Q: Which surface of the target does this nanobody cover? The target is a MaoC family dehydratase from Ferroplasma.

Target sequence: MNKTIVVTGSRTITEADIIMFAGISGDTHPATTNREYAANTSINGKIIAHGLLVISVSEGLFVMTNYYDWERIPLVTLGFENVRFPNPVFQGDTIHSEISIVSTRNSRSQKDKKVIVFHVEVKNQKGDTVCEYDHPLLVEVEEK

Starting nanobody: EVQLVESGGGLVQAGGSLRLSCVASGINISDNLLAWYRQPPGNERDWVATIIFVLRRYADSVKGRFTVSRDNAKNTLYLQMNSLEPEDTATYYCWDYQADIWGQGTLVTVSS

Co-folded model of the target and the binder:
Amino acid sequence: MNKTIVVTGSRTITEADIIMFAGISGDTHPATTNREYAANTSINGKIIAHGLLVISVSEGLFVMTNYYDWERIPLVTLGFENVRFPNPVFQGDTIHSEISIVSTRNSRSQKDKKVIVFHVEVKNQKGDTVCEYDHPLLVEVEEK
Amino acid sequence: EVQLVESGGGLVQAGGSLRLSCVASGINISDNLLAWYRQPPGNERDWVATIIFVLRRYADSVKGRFTVSRDNAKNTLYLQMNSLEPEDTATYYCWDYQADIWGQGTLVTVSS
């Protein structure tokens, strides 16, 4: 079932965000750092965001939903699966996420815990999907 | 047959409390995302609260006043409603995300 359970807030991806991510990650590909290069490789001539920056921002947007209480209930990322980037994110684009549940299952390694597999669909201001992935998270089961 | 049945609605004075129940039959709800929705008279159905395992989320309008919980041994979802206000008047529905089924609803009326 892919019915949306929460729509996150939105965030604009700026050139400053992209430059800082290039510095942190070491991925300084000129499409992300060089305006002249971007002018020759992009229809709109704009700096493009790293795919991993888009995922990183989408994770922050999920956290900001307060779907769980960090201080009381740990939620552990197990992975990012089936990651796709159907459309690019340019500097100045605003993104948000639409989140659904793919499945729940028992943890293979921890019998008293469950895994929730969320599906995250990241959309830009035009409604285009710019990133999508499955996001398995390990969660405690309440005792009662 | 798979069904959800809400109960516990009724007439209550503003400031009072009610506890709603949603009993599932024909399915095991233990691993499912469950939610409460409400439909005020003449309006669309609004989301109230969601629970899956230890995770809970509430609409801003009810946060701090309503608590969602479940008893998996009884296959039952609960909504504890405190500090009720007239704007809480609605038919309350439970919903199972995985099965995509709704209960028939229970009416809550909050009088001034």

A: It covers a largely hydrophobic patch of strands and adjoining loops, including the target's I5, I101, I116 and V139, along with the charged K3 and K114. Numbering is sequential along each chain, not an antibody scheme. All structures and effects on binding here are computed, not measured.

Q: What happens with L33Y and L55F?

A: Predicted affinity decreases sharply. In CDR1, L33 rests against the target's I5 and I101, while L55 in CDR2 lies among the target's Y67, Y68, L75 and V139. The aromatic replacements may fit poorly, but the variant has no reliable modelled position, and neither substitution can be blamed alone.

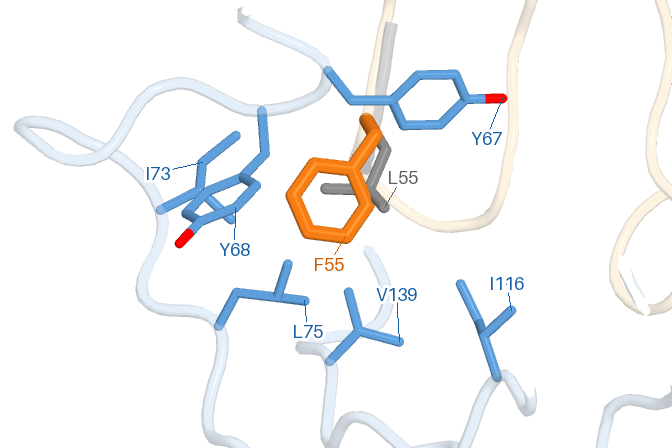
L55F is overlaid on the earlier pose near target Y67, Y68, L75 and V139, with the old side chain gray, the new one orange and target residues blue. The close-ups each come from a single predicted structure, whose polar contacts are dashed; only those that persist from model to model count as bonds in the text.

Q: And Y97W with D100Y, in CDR3?

A: This variant is predicted to bind much worse. Y97 hydrogen-bonds to the backbone of target K3 and I101 and packs against both, plus I5, whereas D100 has no stable contact. Tryptophan lacks tyrosine's hydroxyl, a plausible cost, though the new complex is too uncertain to confirm it.

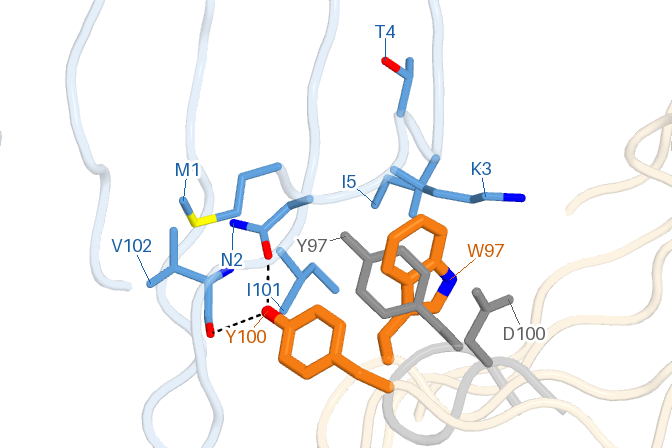
Y97W and D100Y are shown with target K3, I5 and I101.

Q: What about R56K with W95F?

A: The pair is disfavored by the calculation. R56 in CDR2 only grazes target N66 and Y67, and W95 in CDR3 leans on target K3. A smaller ring might cover that lysine less well, but the variant cannot be placed with confidence.

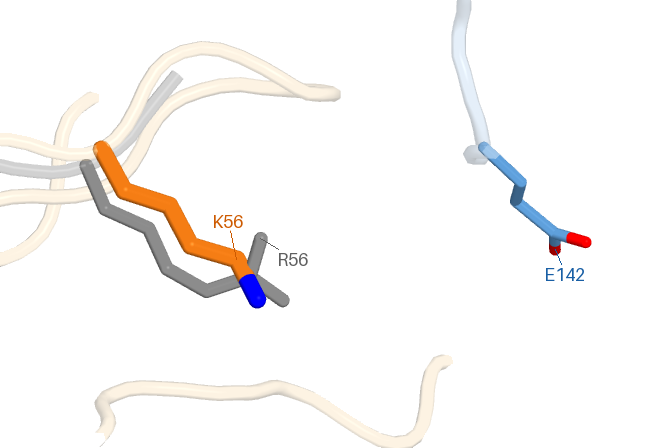
R56K is shown with target E142.

Q: How do D31Q and Y97V fare?

A: They are predicted to weaken binding greatly. Glutamine removes the charge behind the salt bridge from CDR1's D31 to target K114, and valine has neither the ring nor the hydroxyl of Y97. Either could matter, and no dependable pose emerges.

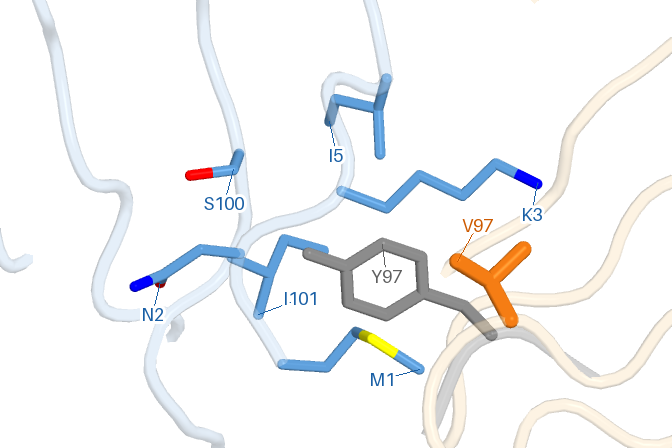
Y97V is overlaid on the earlier pose beside target K3, I5 and I101.

Q: What do R56L and R57M do in CDR2?

A: Predicted affinity increases, and this becomes the working design. R57 lies against target V6 and Y67, whereas M57 meets V6, F62 and T65, a setting that plausibly suits a flexible, uncharged chain. L56, like the arginine it replaces, only skims the target.

The nanobody also shifts. Its framework residues Y37 and W47 gain hydrogen bonds to the backbone of target T4 and I5, respectively. The D31 salt bridge goes, as do Y97's bond to target K3 and L55's contact with target V139. The gain belongs to the pair as a whole.

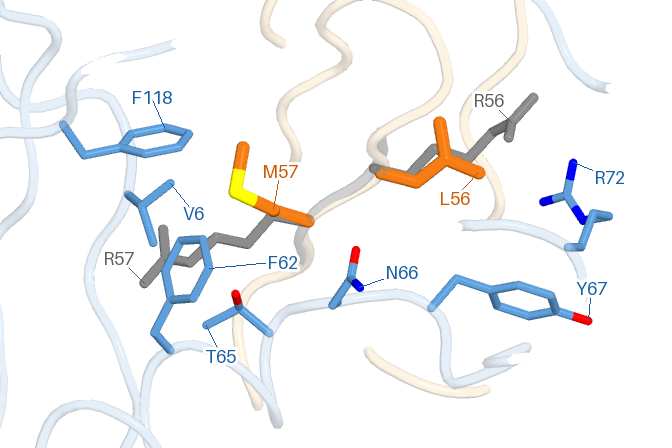
R56L and R57M are shown near target V6, F62, T65 and N66, with the old binder overlaid on the new pose.

Q: Building on that, what about T50E and F53Y?

A: The result is a far poorer predicted binder, with no trustworthy pose. In CDR2, T50 hydrogen-bonds to the backbone of target I5, and F53 packs against target K114 and I116. An added charge or hydroxyl may be hard to bury beside these isoleucines.

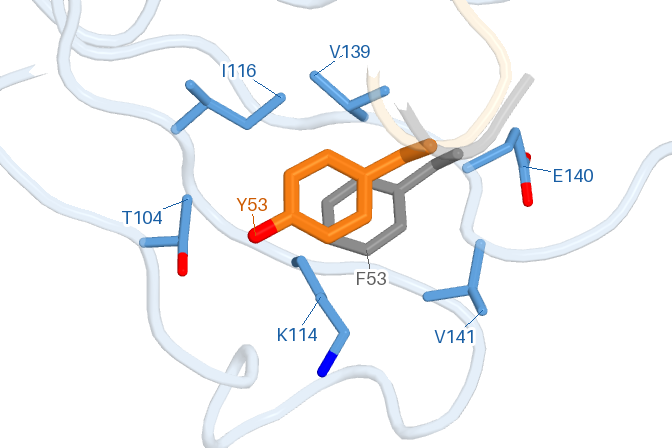
F53Y is overlaid on the earlier pose near target K114, I116 and V141.

Q: And L33W alone?

A: It is predicted to bind better and joins the working design. Leucine touches target I5 and I101, while tryptophan spans I101 and T104. Elsewhere, the binder's I52 moves from target I116 to I101, L55 regains target V139, and Y97 recovers its bond to the target's K3 backbone. The benefit may come from the broad ring or from these adjustments.

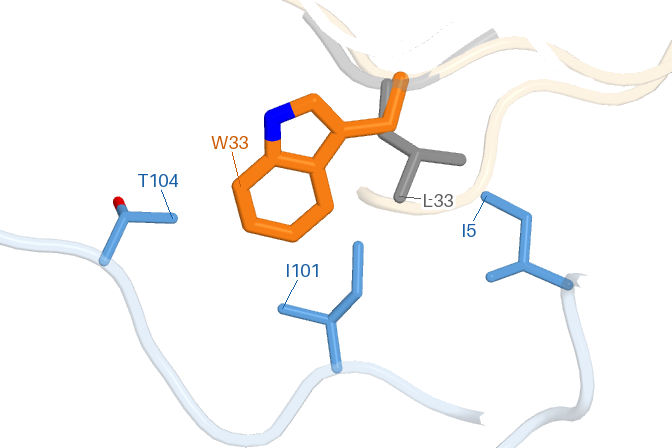
L33W is shown with target I5, I101 and T104.

Q: What follows from Y58W with Y97H?

A: Predicted affinity decreases steeply. In CDR2, W58 keeps the backbone hydrogen bond to target T65 and adds packing on N66 and Y67. H97, however, loses the tyrosine's hydrogen bonds and merely brushes target I5 and I101, and some packing elsewhere disappears. Histidine's shorter reach is the likelier cause, though it is not isolated.

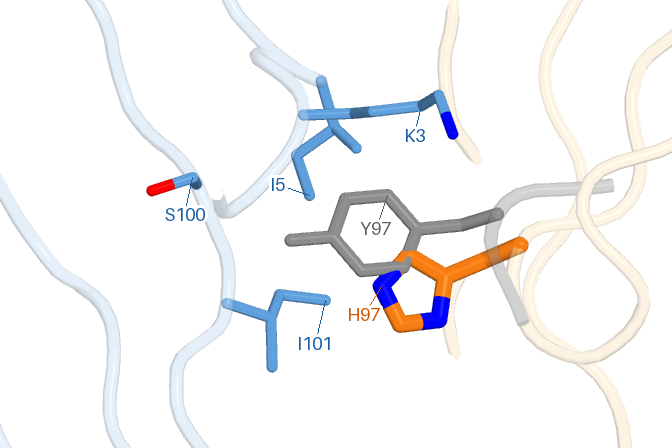
Y97H is shown with target K3, I5 and I101.

Q: How about M57Y and D100E?

A: The calculation strongly disfavors them. M57 sits against target V6, F62 and T65, and D100 now touches target K3. A rigid ring may not fit the methionine's space, but without a reliable structure the longer acid remains a suspect too.

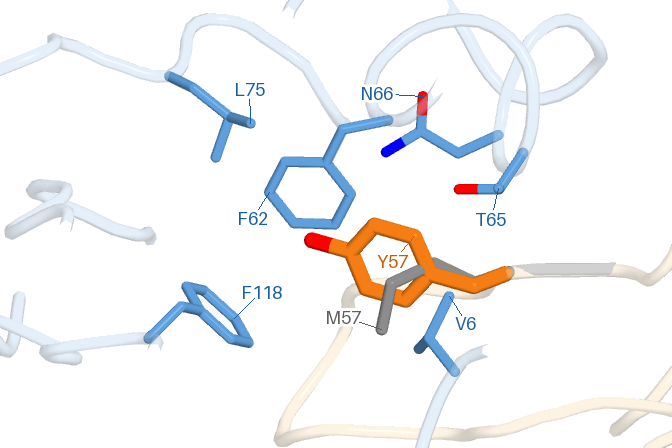
M57Y is overlaid on the earlier pose among target V6, F62 and T65.

Q: What if F53I and Y58I come together?

A: That variant is predicted to bind far worse. Yet I53 still touches target K114, I116 and V141, and I58 keeps the backbone bond to target T65. The binder's V54 loses target E143 while other contacts appear, so the contacts do not explain the drop.

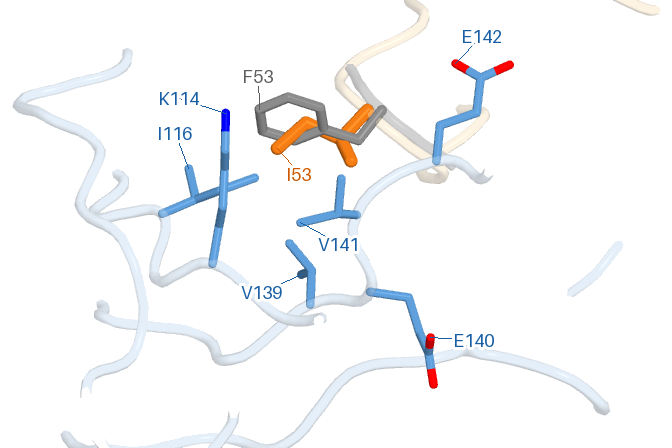
F53I is shown with target K114, I116 and V141.

Q: And I51R with D100L?

A: These are predicted to weaken binding severely, leaving the pose unresolved. I51 in CDR2 has no steady target contact, so arginine might disturb the nanobody itself. D100L, meanwhile, removes a negative charge beside target K3.

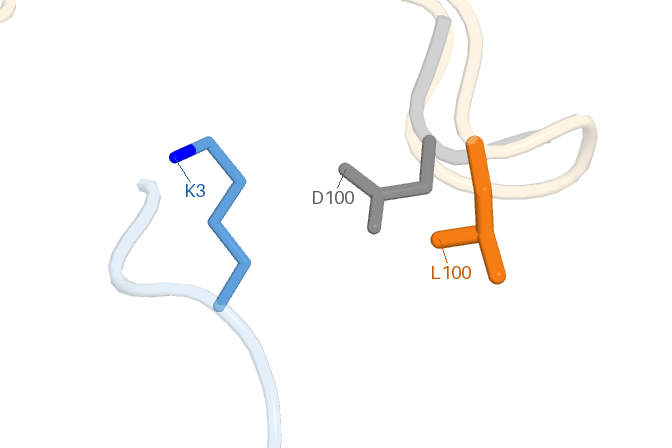
D100L is shown with target K3.

Q: What does M57I do by itself?

A: It makes a much poorer predicted binder, with no convincing placement. Hydrophobicity alone is apparently not enough against target V6, F62 and T65. Methionine's long, unbranched chain may reach where the shorter, branched isoleucine cannot.

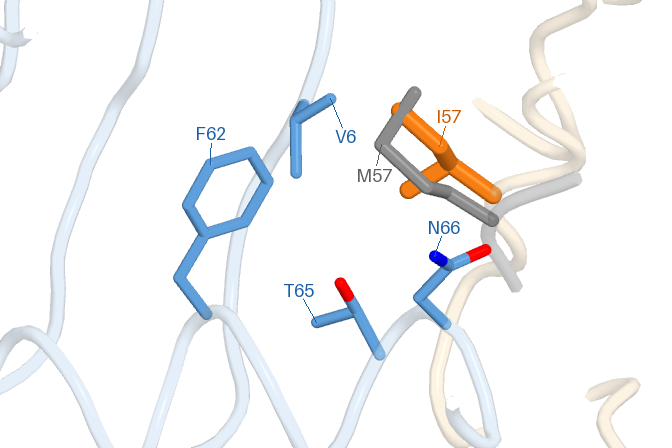
M57I is shown with target V6, F62, T65 and N66.

Q: How do I51L and W95H turn out?

A: Predicted affinity decreases greatly. Binder position 51 still makes no steady contact. W95 covers target K3, T4 and I5, but H95 scarcely reaches K3. Other contacts come and go, so the lost ring surface is a likely but unproven explanation.

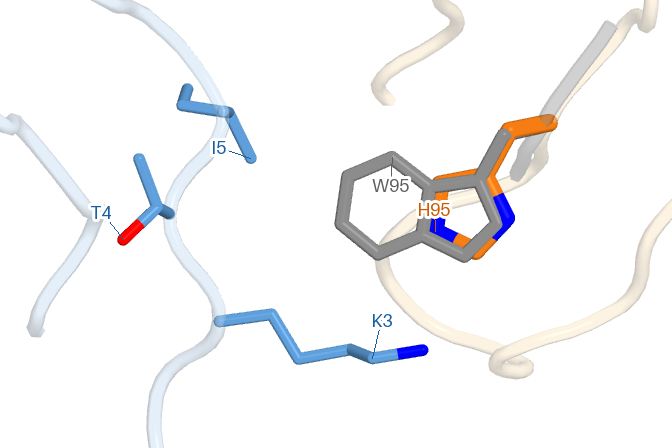
W95H is shown with target K3, T4 and I5.

Q: What about F53W with V54A?

A: The pair is favored by the calculation and enters the working design. W53 keeps phenylalanine's contacts with target K114, I116 and V141 and extends to T104, V115 and V139. A54 gives up valine's contact with target E142 but forms a backbone-to-backbone hydrogen bond with E140. Perhaps the small neighbor lets the loop approach while the large ring spreads across the strands. Framework K63 also gains a bond to the target's N66 backbone.

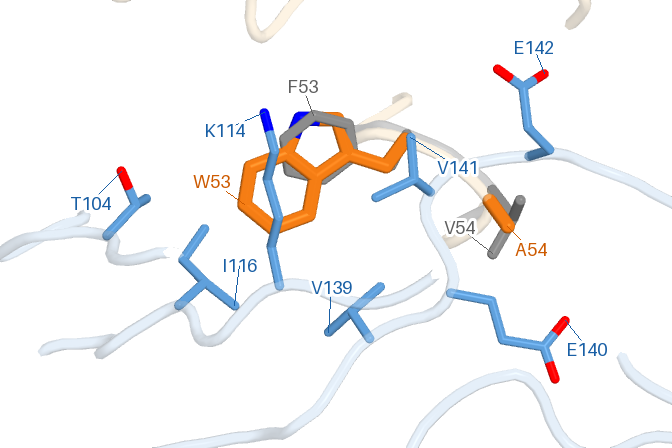
F53W and V54A are shown with target T104, K114, I116, V139 and E140.

Q: And W33I with T50V?

A: They are predicted to strengthen binding, and both are kept. I33 holds target I101 but releases T104, and V50 packs on target I5 without threonine's hydrogen bond. The D31 salt bridge to target K114 returns, Y37 gains a bond to the target's I5 backbone, and W47 moves its bond from target I5 to V7. These adjustments may outweigh the local losses, though the two substitutions cannot be separated.

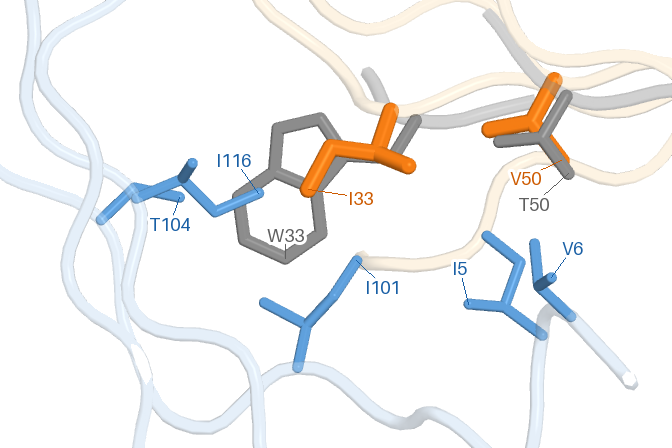
W33I and T50V are shown with target I5, I101 and T104.

Q: Which design comes out best overall?

A: The one carrying L33I, T50V, F53W, V54A, R56L and R57M, which is predicted to bind far better than the start.

Its sequence: EVQLVESGGGLVQAGGSLRLSCVASGINISDNILAWYRQPPGNERDWVAVIIWALLMYADSVKGRFTVSRDNAKNTLYLQMNSLEPEDTATYYCWDYQADIWGQGTLVTVSS

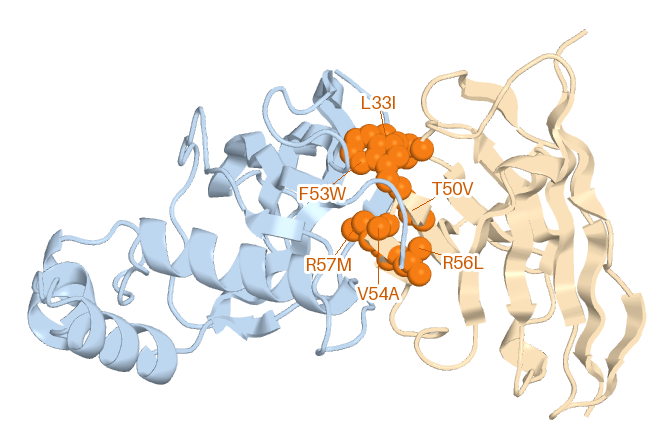
The final complex shows the target in pale blue and the binder in pale orange, with side chains that differ from the start as orange spheres.

Q: So what does this target want from a binder?

A: The predictions favor a hydrophobic CDR2 with particular shapes: a broad W53 paired with a small A54 near target I116 and E140, aliphatic I52 and L55 by target F118, and a flexible M57 against target V6 and F62. Compact I33 and V50 together suit target I101 and I5.

They also favor keeping the aromatic W95 and Y97 over target K3 and I5, and the acidic D31 and D100 opposite target K114 and K3. Hydrogen bonds to the target's backbone, including those from Y37, W47, Y58 and Y97, complete the interface.

The clearest thing to avoid is isoleucine at binder position 57. Replacing Y97, shrinking W95 and putting charge at binder positions 50 or 51 also look unfavorable, although that evidence comes only from paired substitutions.